User: The target is a DUF6431 domain-containing protein from Heyndrickxia.

Target sequence: MFLVRGAEKVPSPCCGKHMKVIGTRDRKAIDRSGKKHIYNIRRLQCEQCGKIHHELPEFLVPYKRYKSECIETVLTNRSNHDIPADESTLYRWIDWFYFYVEYWIHCLVSIKHQTKQDGDDLKVLPETSGTALQRLGRLVGNASGWLARVVRPVVNFYLWVHTRSAFLSGGG

Starting minibinder: QQEMSEEERERLFEEAMRMSPKSLRRKMSKNPQKLKEVEMSLSPSQFMRVMKKAQLVSDEEAEEFLEEAEEEQQQ

Predicted starting complex, target first:
């Protein structure tokens, strides 16, 4: 079991102020070899809105048991991978990705707009040519770890699928 | 900013639960705003049942989501 550590102070995605650590919990994860890990993660509360966030390591996807690299590998090497999940799980990951990918692309473009600040030319629109994977690659790069680079900003800008319950800590 | 009435929420949920998984996925994925509206319109429990119906979430993932939602309600 390992302590998850991001920044000492974690800003609330809703107001930007540092969140209060109110406790910890255990979080299970499965790596690409099939080995199970338990991480001890901080529970963080925004004092303004009261919402509780779980500080997850950047290599996890909220509510997914497998590390993001496992899902990423399946998405890029569908018939030639060594990921130890059953076949129905693999197909569910593929369906899940293609169900959300246009939403995530939209989020990522919006986030790039906001983070480039007013001094930049902010007329960049989503590139629409190519496959979803190609369009994501232009936004976050094609190198290994690309799925985590999609998930982390979408979660941390309060745009994930449901009410925000996670903050993905890590180097970026 | 005005939320759905409880009656409208139940009607939306019941409609979703009558659809086939493929039709449900297609309806919810038409655009990002529609997906967000579905998420915001349903309770956590209803949302997870719809997502399982659409075959986008496993039983285990739904259980973890609901455990977190229950914890937030009790604090």
């Amino acid at each position: 079991m390992f302590l998850v550590r991001g920044a000492e102070k974690v800003p609330s995605p809703c107001c930007g102020k540092h969140m209060k650590v109110i406790g910890t919990r255990d979080r299970k994860a499965i790596d690409r070899s099939g080995k199970k890990h338990i991480y001890n993660i901080r529970r963080l509360q925004c004092e303004q809105c009261g919402k509780i966030h779980h500080e997850l390591p950047e290599f996890l996807v909220p509510y997914k048991r497998y590390k993001s690299e496992c899902i990423e590998t399946v998405l890029t090497n569908r018939s030639n991978h060594d990921i130890p999940a059953d076949e129905s799980t693999l197909y569910r990951w593929i369906d899940w990705f293609y169900f959300y990918v246009e939403y995530w692309i939209h989020c990522l473009v919006s986030i790039k707009h906001q983070t480039k600040q007013d001094g930049d030319d902010l007329k960049v629109l989503p590139e629409t040519s190519g496959t979803a994977l190609q369009r994501l690659g232009r936004l976050v790069g094609n190198a290994s770890g690309w799925l985590a680079r999609v998930v982390r900003p979408v979660v941390n800008f309060y745009l994930w699928v449901h009410t925000r319950s996670a903050f993905l800590s890590g180097g970026g | 900013q005005q939320e759905m009435s409880e009656e409208e929420r139940e009607r939306l949920f019941e409609e979703a639960m009558r659809m086939s998984p493929k039709s449900l996925r297609r309806k919810m994925s038409k655009n990002p705003q529609k997906l967000k509206e579905v998420e915001m319109s349903l309770s956590p429990s209803q949302f997870m049942r719809v997502m399982k119906k659409a075959q986008l979430v496993s039983d285990e993932e739904a259980e973890e989501f609901l455990e977190e939602a229950e914890e937030e309600q009790q604090q």

Reply: All the structures and binding outcomes here are computational predictions, not measurements.

User: What does V57N+E64D do to the starting binder?

Reply: Binder Val57, in a loop, grazes target Arg92, while Glu64 in helix 5 forms salt bridges with target Arg25, Arg27 and Arg65 and rests against Tyr63. The pair is predicted to be very damaging, and no reliable bound arrangement emerges. Aspartate keeps the charge but may be too short to reach the arginines, though the two substitutions are not separated.

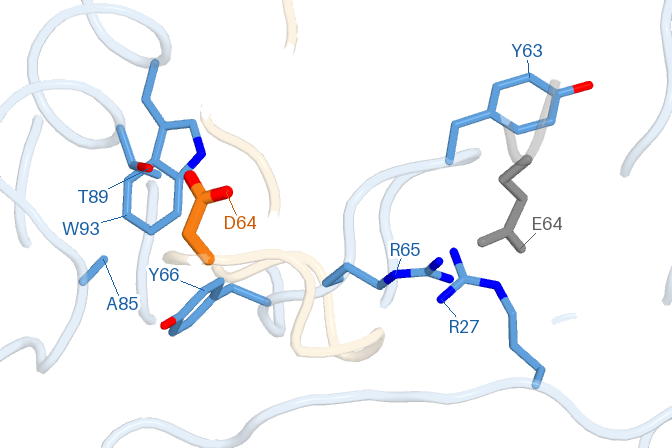
E64D overlaid on the baseline pose, with the old side chain gray, the new one orange and target residues, including Arg27, Tyr63 and Arg65, blue. Each close-up shows one of several predicted models, with close polar atoms joined by dashes; the text counts only contacts that most of the models share.

User: What about F47V?

Reply: Phe47 in binder helix 4 lies against target Val161. Predicted binding is reduced. Valine only brushes target His162, and although new contacts appear elsewhere, it probably cannot fill the space the ring occupies.

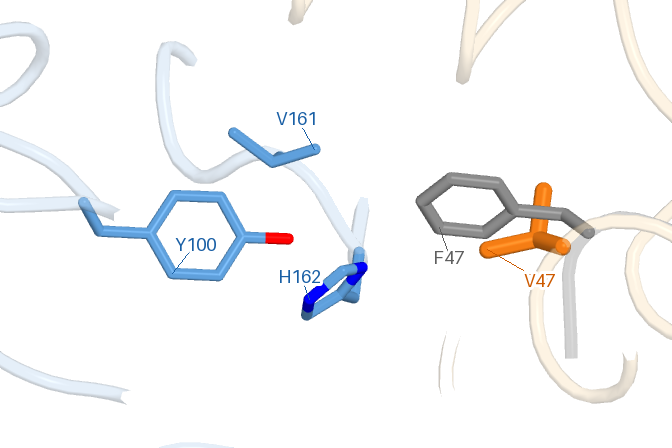
F47V beside target Tyr100, Val161 and His162.

User: And E71W?

Reply: Glu71 in binder helix 5 makes faint contact with target Arg43 and His54. The substitution is predicted to be tolerated, without advantage, so it is not kept. Tryptophan settles against target Ile22, Arg43 and Ile52, but binder Glu68 loses its hydrogen bond to target His54, which may offset the gain.

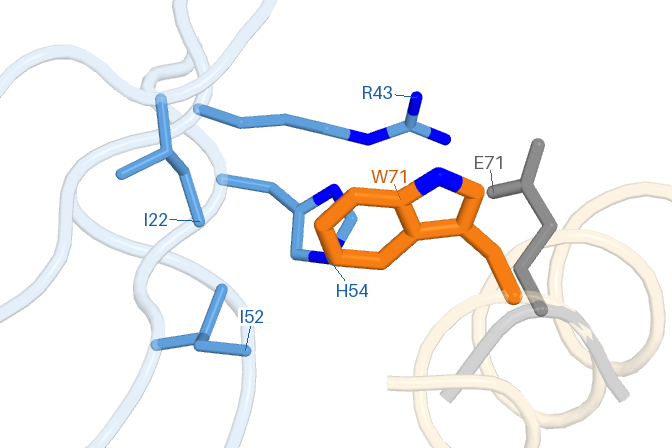
E71W among target Ile22, Arg43, Ile52 and His54.

User: How does L56K fare?

Reply: Leu56, in a binder loop, nestles against target Asp95, Trp96 and Phe99. The variant comes out far behind in the prediction and cannot be placed reliably on the target. Despite the nearby aspartate, this largely aromatic patch probably accommodates a charge poorly.

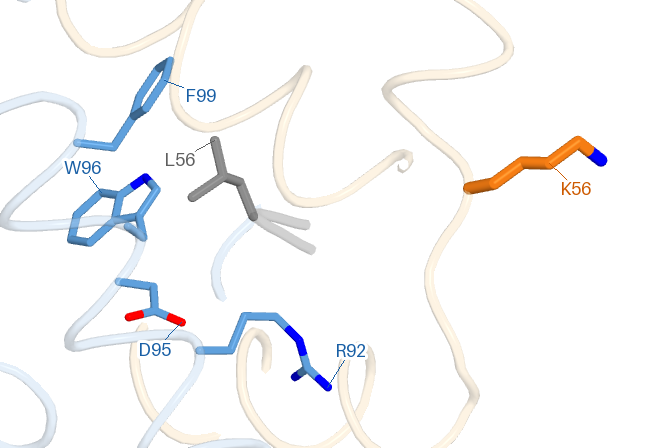
L56K overlaid on the baseline pose near target Arg92, Asp95, Trp96 and Phe99.

User: What happens with L56G+E72A?

Reply: This changes the same leucine along with Glu72 in binder helix 5, which skims target Ile52 and Ser165. Predicted affinity decreases sharply, with no dependable pose. Glycine leaves nothing to cover the aromatic patch and may loosen the loop, making it the likelier cause, although this trial does not isolate it.

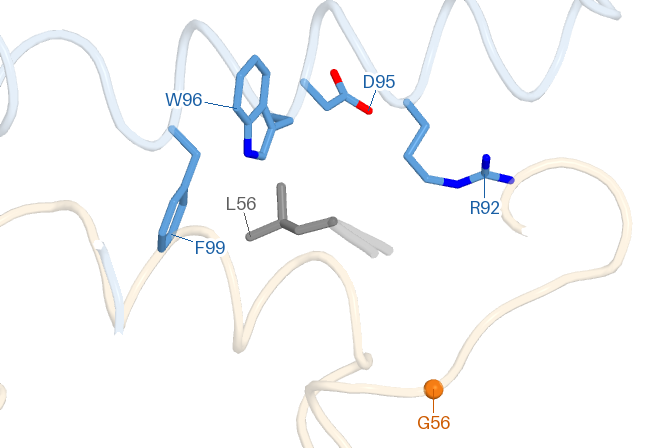
L56G overlaid on the baseline pose near target Asp95, Trp96 and Phe99.

User: What does S29D do?

Reply: Ser29 in binder helix 2 touches target Phe99. The substitution is predicted to be harmful. Aspartate still meets the ring, but binder Phe47 loses target Val161, and binder Glu68 loses its hydrogen bond to target His54. A carboxylate, which is costly to strip of water, may suit this nonpolar neighbor poorly.

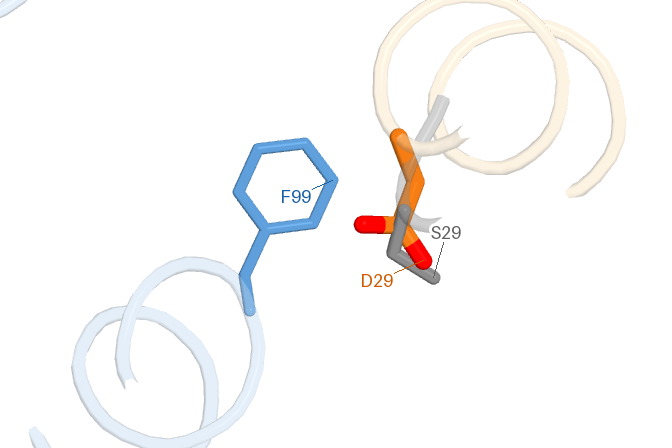
S29D next to target Phe99.

User: And F65Y+E68I?

Reply: Both sit in binder helix 5. Phe65 contacts target Tyr63 and His162, while Glu68 pairs with target Arg25 and hydrogen bonds to His54, Tyr63 and Ser165. Predicted binding is essentially unchanged, so the baseline stays. Tyrosine keeps the ring's contacts and adds a hydrogen bond to target Arg164, and isoleucine leans on target His54 and Arg164. These gains may balance the lost polar network.

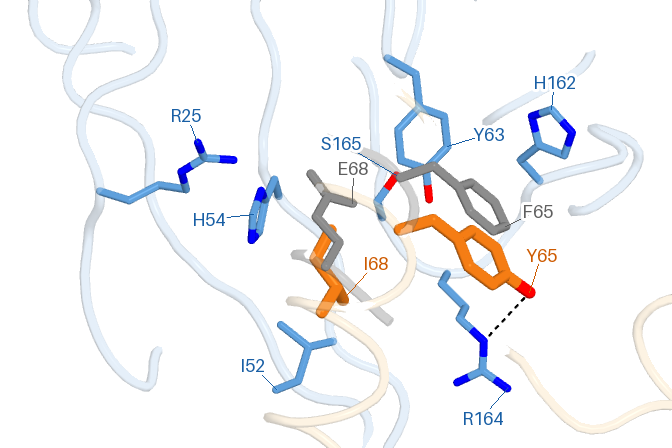
F65Y+E68I with target Arg25, His54, Tyr63, His162 and Arg164.

User: What about E61N+E68I?

Reply: Besides replacing Glu68 again, this changes Glu61 in binder helix 5, the salt-bridge partner of target Lys64. The pair is predicted to be very harmful, and no trustworthy complex results. Since E68I is tolerated alongside F65Y, losing the Lys64 bridge is a plausible cause, but Tyr65 may also be needed to compensate for Ile68.

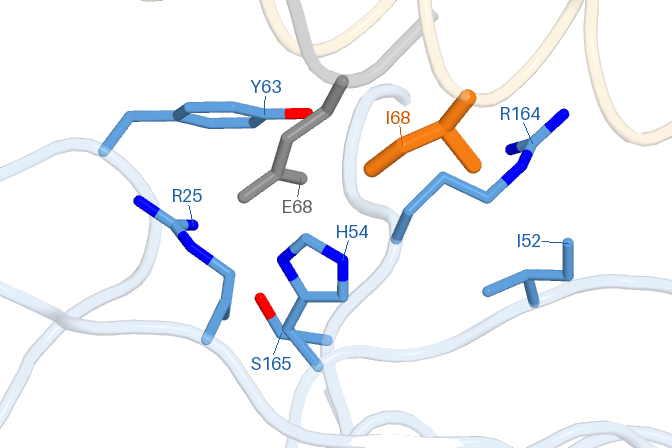
E68I near target Arg25, His54, Tyr63 and Ser165.

User: How does M28Y fare?

Reply: Met28 in binder helix 2 rests on target Phe99. This variant comes out ahead in the prediction and becomes the baseline. Tyrosine itself only grazes Phe99, but binder Pro32 gains target Phe99 and Tyr100 as binder Leu35 loses them, and binder Gln33 reaches target Tyr103. The benefit may come from reseating helix 3, though the contacts do not clearly explain it.

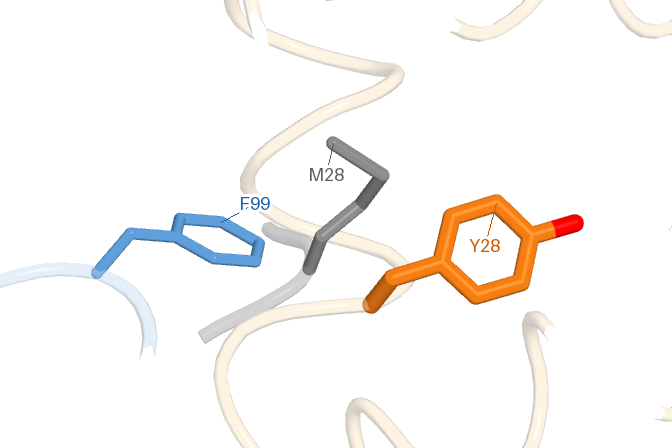
M28Y next to target Phe99.

User: What does Q33E do on that baseline?

Reply: Gln33 in binder helix 3 now lies against target Tyr103. The substitution is predicted to be harmless but brings no gain, and it is not kept. Glutamate holds the same contact, presumably because its shape is so similar.

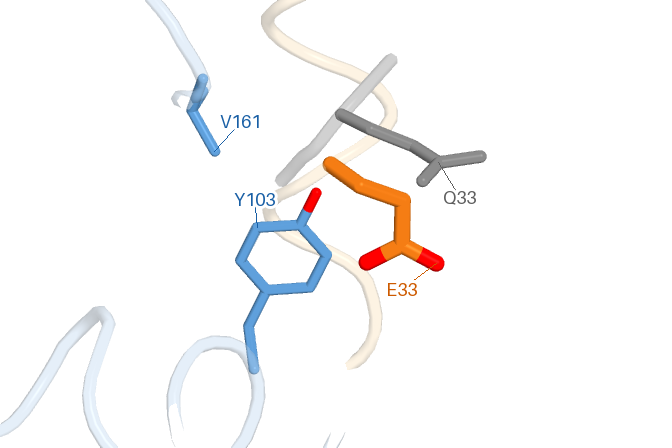
Q33E with target Tyr103 and Val161.

User: And Q33E+E39I?

Reply: Along with Gln33, this replaces Glu39 in binder helix 3, which in the baseline touches target His162 and forms a salt bridge with Arg164. Predicted affinity increases, and both substitutions join M28Y in the baseline. Neither new residue holds a steady target contact. Instead the pose shifts, bringing binder Arg25, Tyr28 and Pro32 against target Asp95, Phe99 and Glu102, respectively. Because Q33E alone is neutral, E39I probably drives the gain indirectly, perhaps with help from Glu33.

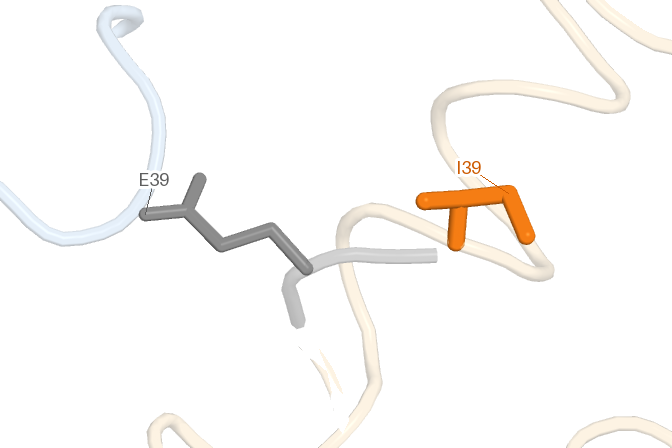
E39I with the old binder overlaid on the new pose and no target residue close enough to draw.

User: What does L56G do by itself?

Reply: Binder Leu56 still sits against target Asp95, Trp96 and Phe99. Predicted binding is greatly reduced, and the binder finds no convincing placement. Taken with the lysine result, this suggests that the loop needs a substantial nonpolar side chain as an anchor.

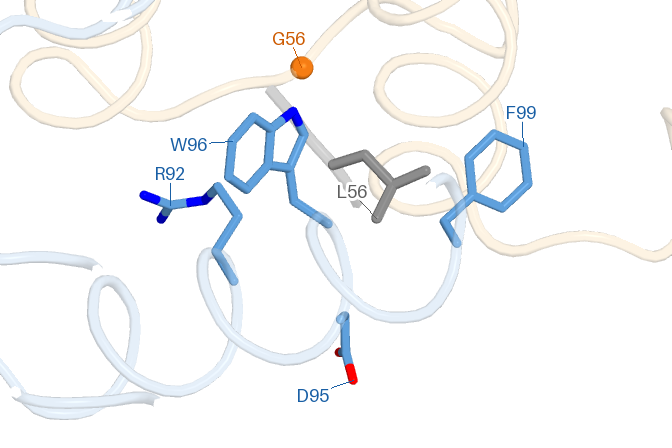
L56G overlaid on the baseline pose beside target Arg92, Asp95, Trp96 and Phe99.

User: What about M51A+E61R?

Reply: Met51 in binder helix 4 contacts target Phe99, and binder Glu61 pairs with target Lys64. The variant comes out far behind in the prediction. It adopts a different pose, with Arg61 bridging to target Asp95 and a backbone hydrogen bond linking Ala51 to target Arg164. Repulsion from Lys64, lost nonpolar contact or both could disfavor the previous arrangement.

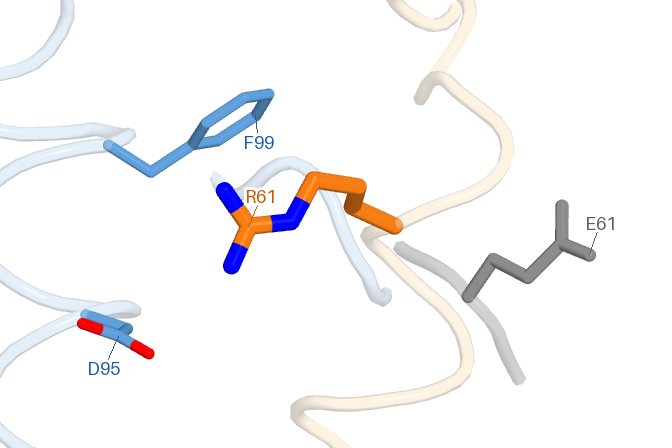
E61R with the old binder overlaid on the new pose, near target Asp95 and Phe99.

User: How about F65D+E71A?

Reply: Binder Phe65 lies against target Tyr63 and His162, while binder Glu71 now pairs with target Arg43 and touches His54. Together the substitutions are predicted to be severely damaging, leaving no reliable pose. Glu71 is replaceable by tryptophan in the starting design, so suspicion falls on exchanging the ring for a charge, but neither change is isolated.

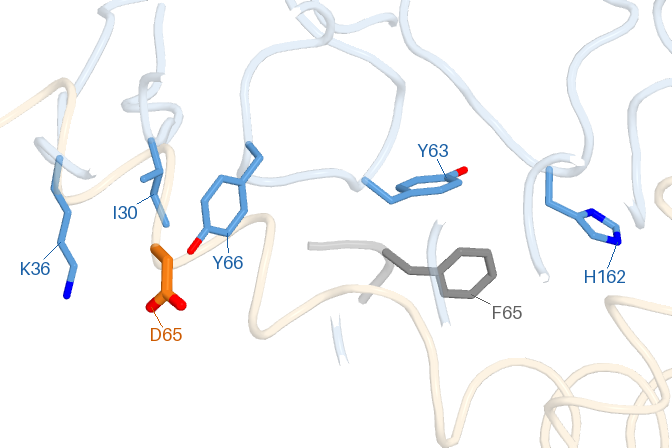
F65D overlaid on the baseline pose near target Tyr63, Tyr66 and His162.

User: What happens with R25Y?

Reply: The binder's own Arg25, in helix 2, forms a salt bridge with target Asp95 and lies along Phe99. Predicted affinity decreases. Tyrosine touches both and adds target Tyr98, but the bridge is gone and binder Leu56 loses target Trp96. Charge pairing seems to be worth more here than extra aromatic contact.

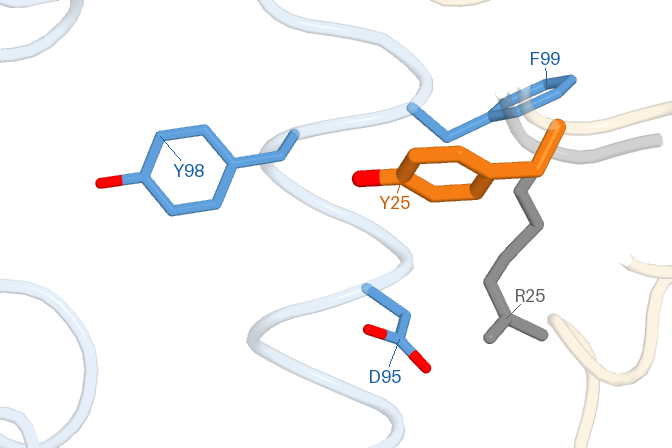
R25Y with target Asp95, Tyr98 and Phe99.

User: And F65I?

Reply: This replaces only the binder ring that meets target Tyr63 and His162. Predicted binding is reduced. Isoleucine reaches both partners, but binder Met40 loses target Tyr103 and Val161, and the backbone hydrogen bond between binder Leu42 and target His162 disappears. A flat ring probably fits better than a branched chain, consistent with the tolerated variant carrying Tyr65.

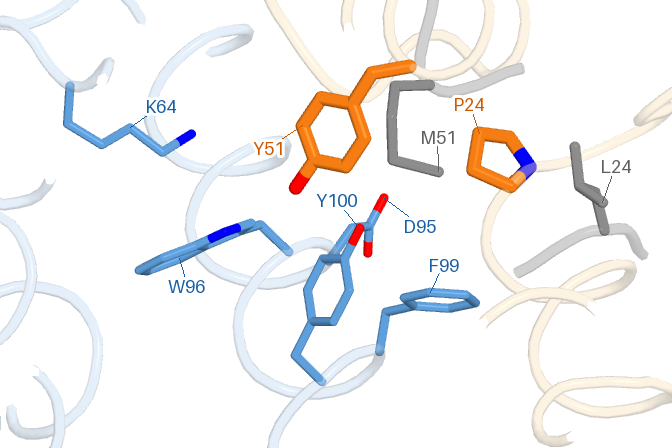
F65I beside target Tyr63 and His162.

User: What does L24P+M51Y do?

Reply: Leu24 in binder helix 2 only brushes target Phe99, while binder Met51 sits against it. The pair is predicted to be highly harmful, and no credible complex emerges. Proline may disrupt the helix, or tyrosine may crowd the interface, and this trial cannot distinguish the two.

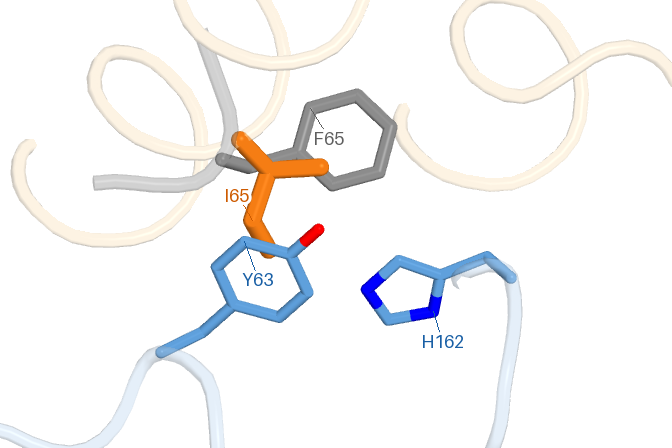
L24P+M51Y near target Trp96, Phe99 and Tyr100.

User: How does S29L+Q74E fare?

Reply: Binder Ser29 contacts target Phe99, and Gln74 in the binder's tail skims target Gly50. Predicted binding is strongly reduced. Leucine just grazes target Tyr98, Glu74 has no lasting partner, and binder Arg25 and Leu56 lose their close fit with target Asp95 and Trp96, respectively. Given the S29D result, position 29 may need a small residue, although Q74E could contribute.

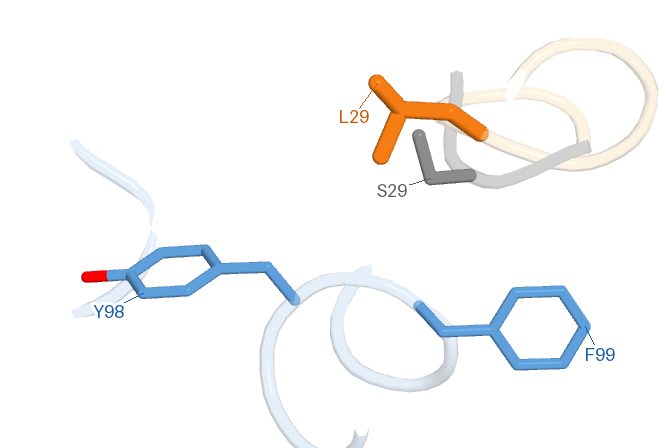
S29L with target Tyr98 and Phe99.

User: Which design is best overall?

Reply: The baseline carrying M28Y+Q33E+E39I, which comes out far ahead of the starting design in the prediction.

Its sequence: QQEMSEEERERLFEEAMRMSPKSLRRKYSKNPEKLKEVIMSLSPSQFMRVMKKAQLVSDEEAEEFLEEAEEEQQQ

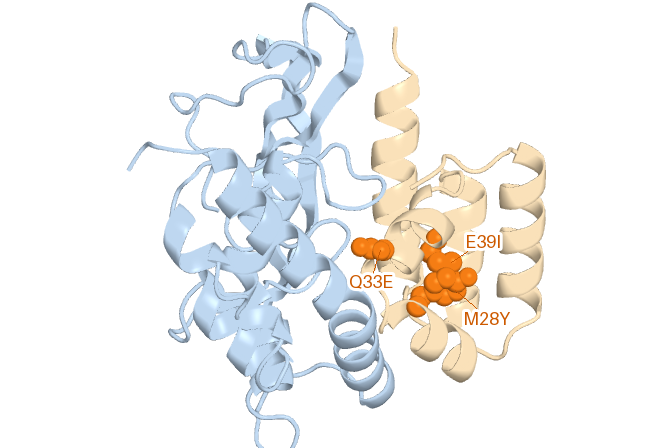
The whole final complex, with the target pale blue, the binder pale orange and side chains that differ from the start as orange spheres.

User: What does this target want from a binder?

Reply: The predictions favor nonpolar cover for target Trp96 and Phe99, most clearly from leucine at binder position 56. Around that patch they favor a small residue at binder position 29 and arginine at 25 to pair with target Asp95. Phenylalanine suits binder position 47, against target Val161, and an aromatic ring suits 65, against target Tyr63 and His162.

They also favor an acidic helix 5, with binder Glu61 meeting target Lys64 and binder Glu64 meeting target Arg25, Arg27 and Arg65, though that evidence comes from paired substitutions. Binder Tyr28 and Ile39 appear to help by changing how the binder sits, while positions 33 and 71 show some latitude.

The predictions argue against lysine or glycine at binder position 56, branched replacements for the rings at 47 and 65, and charge or probably bulk at 29. They also caution against shortening, neutralizing or reversing the charged side chains at 61 and 64.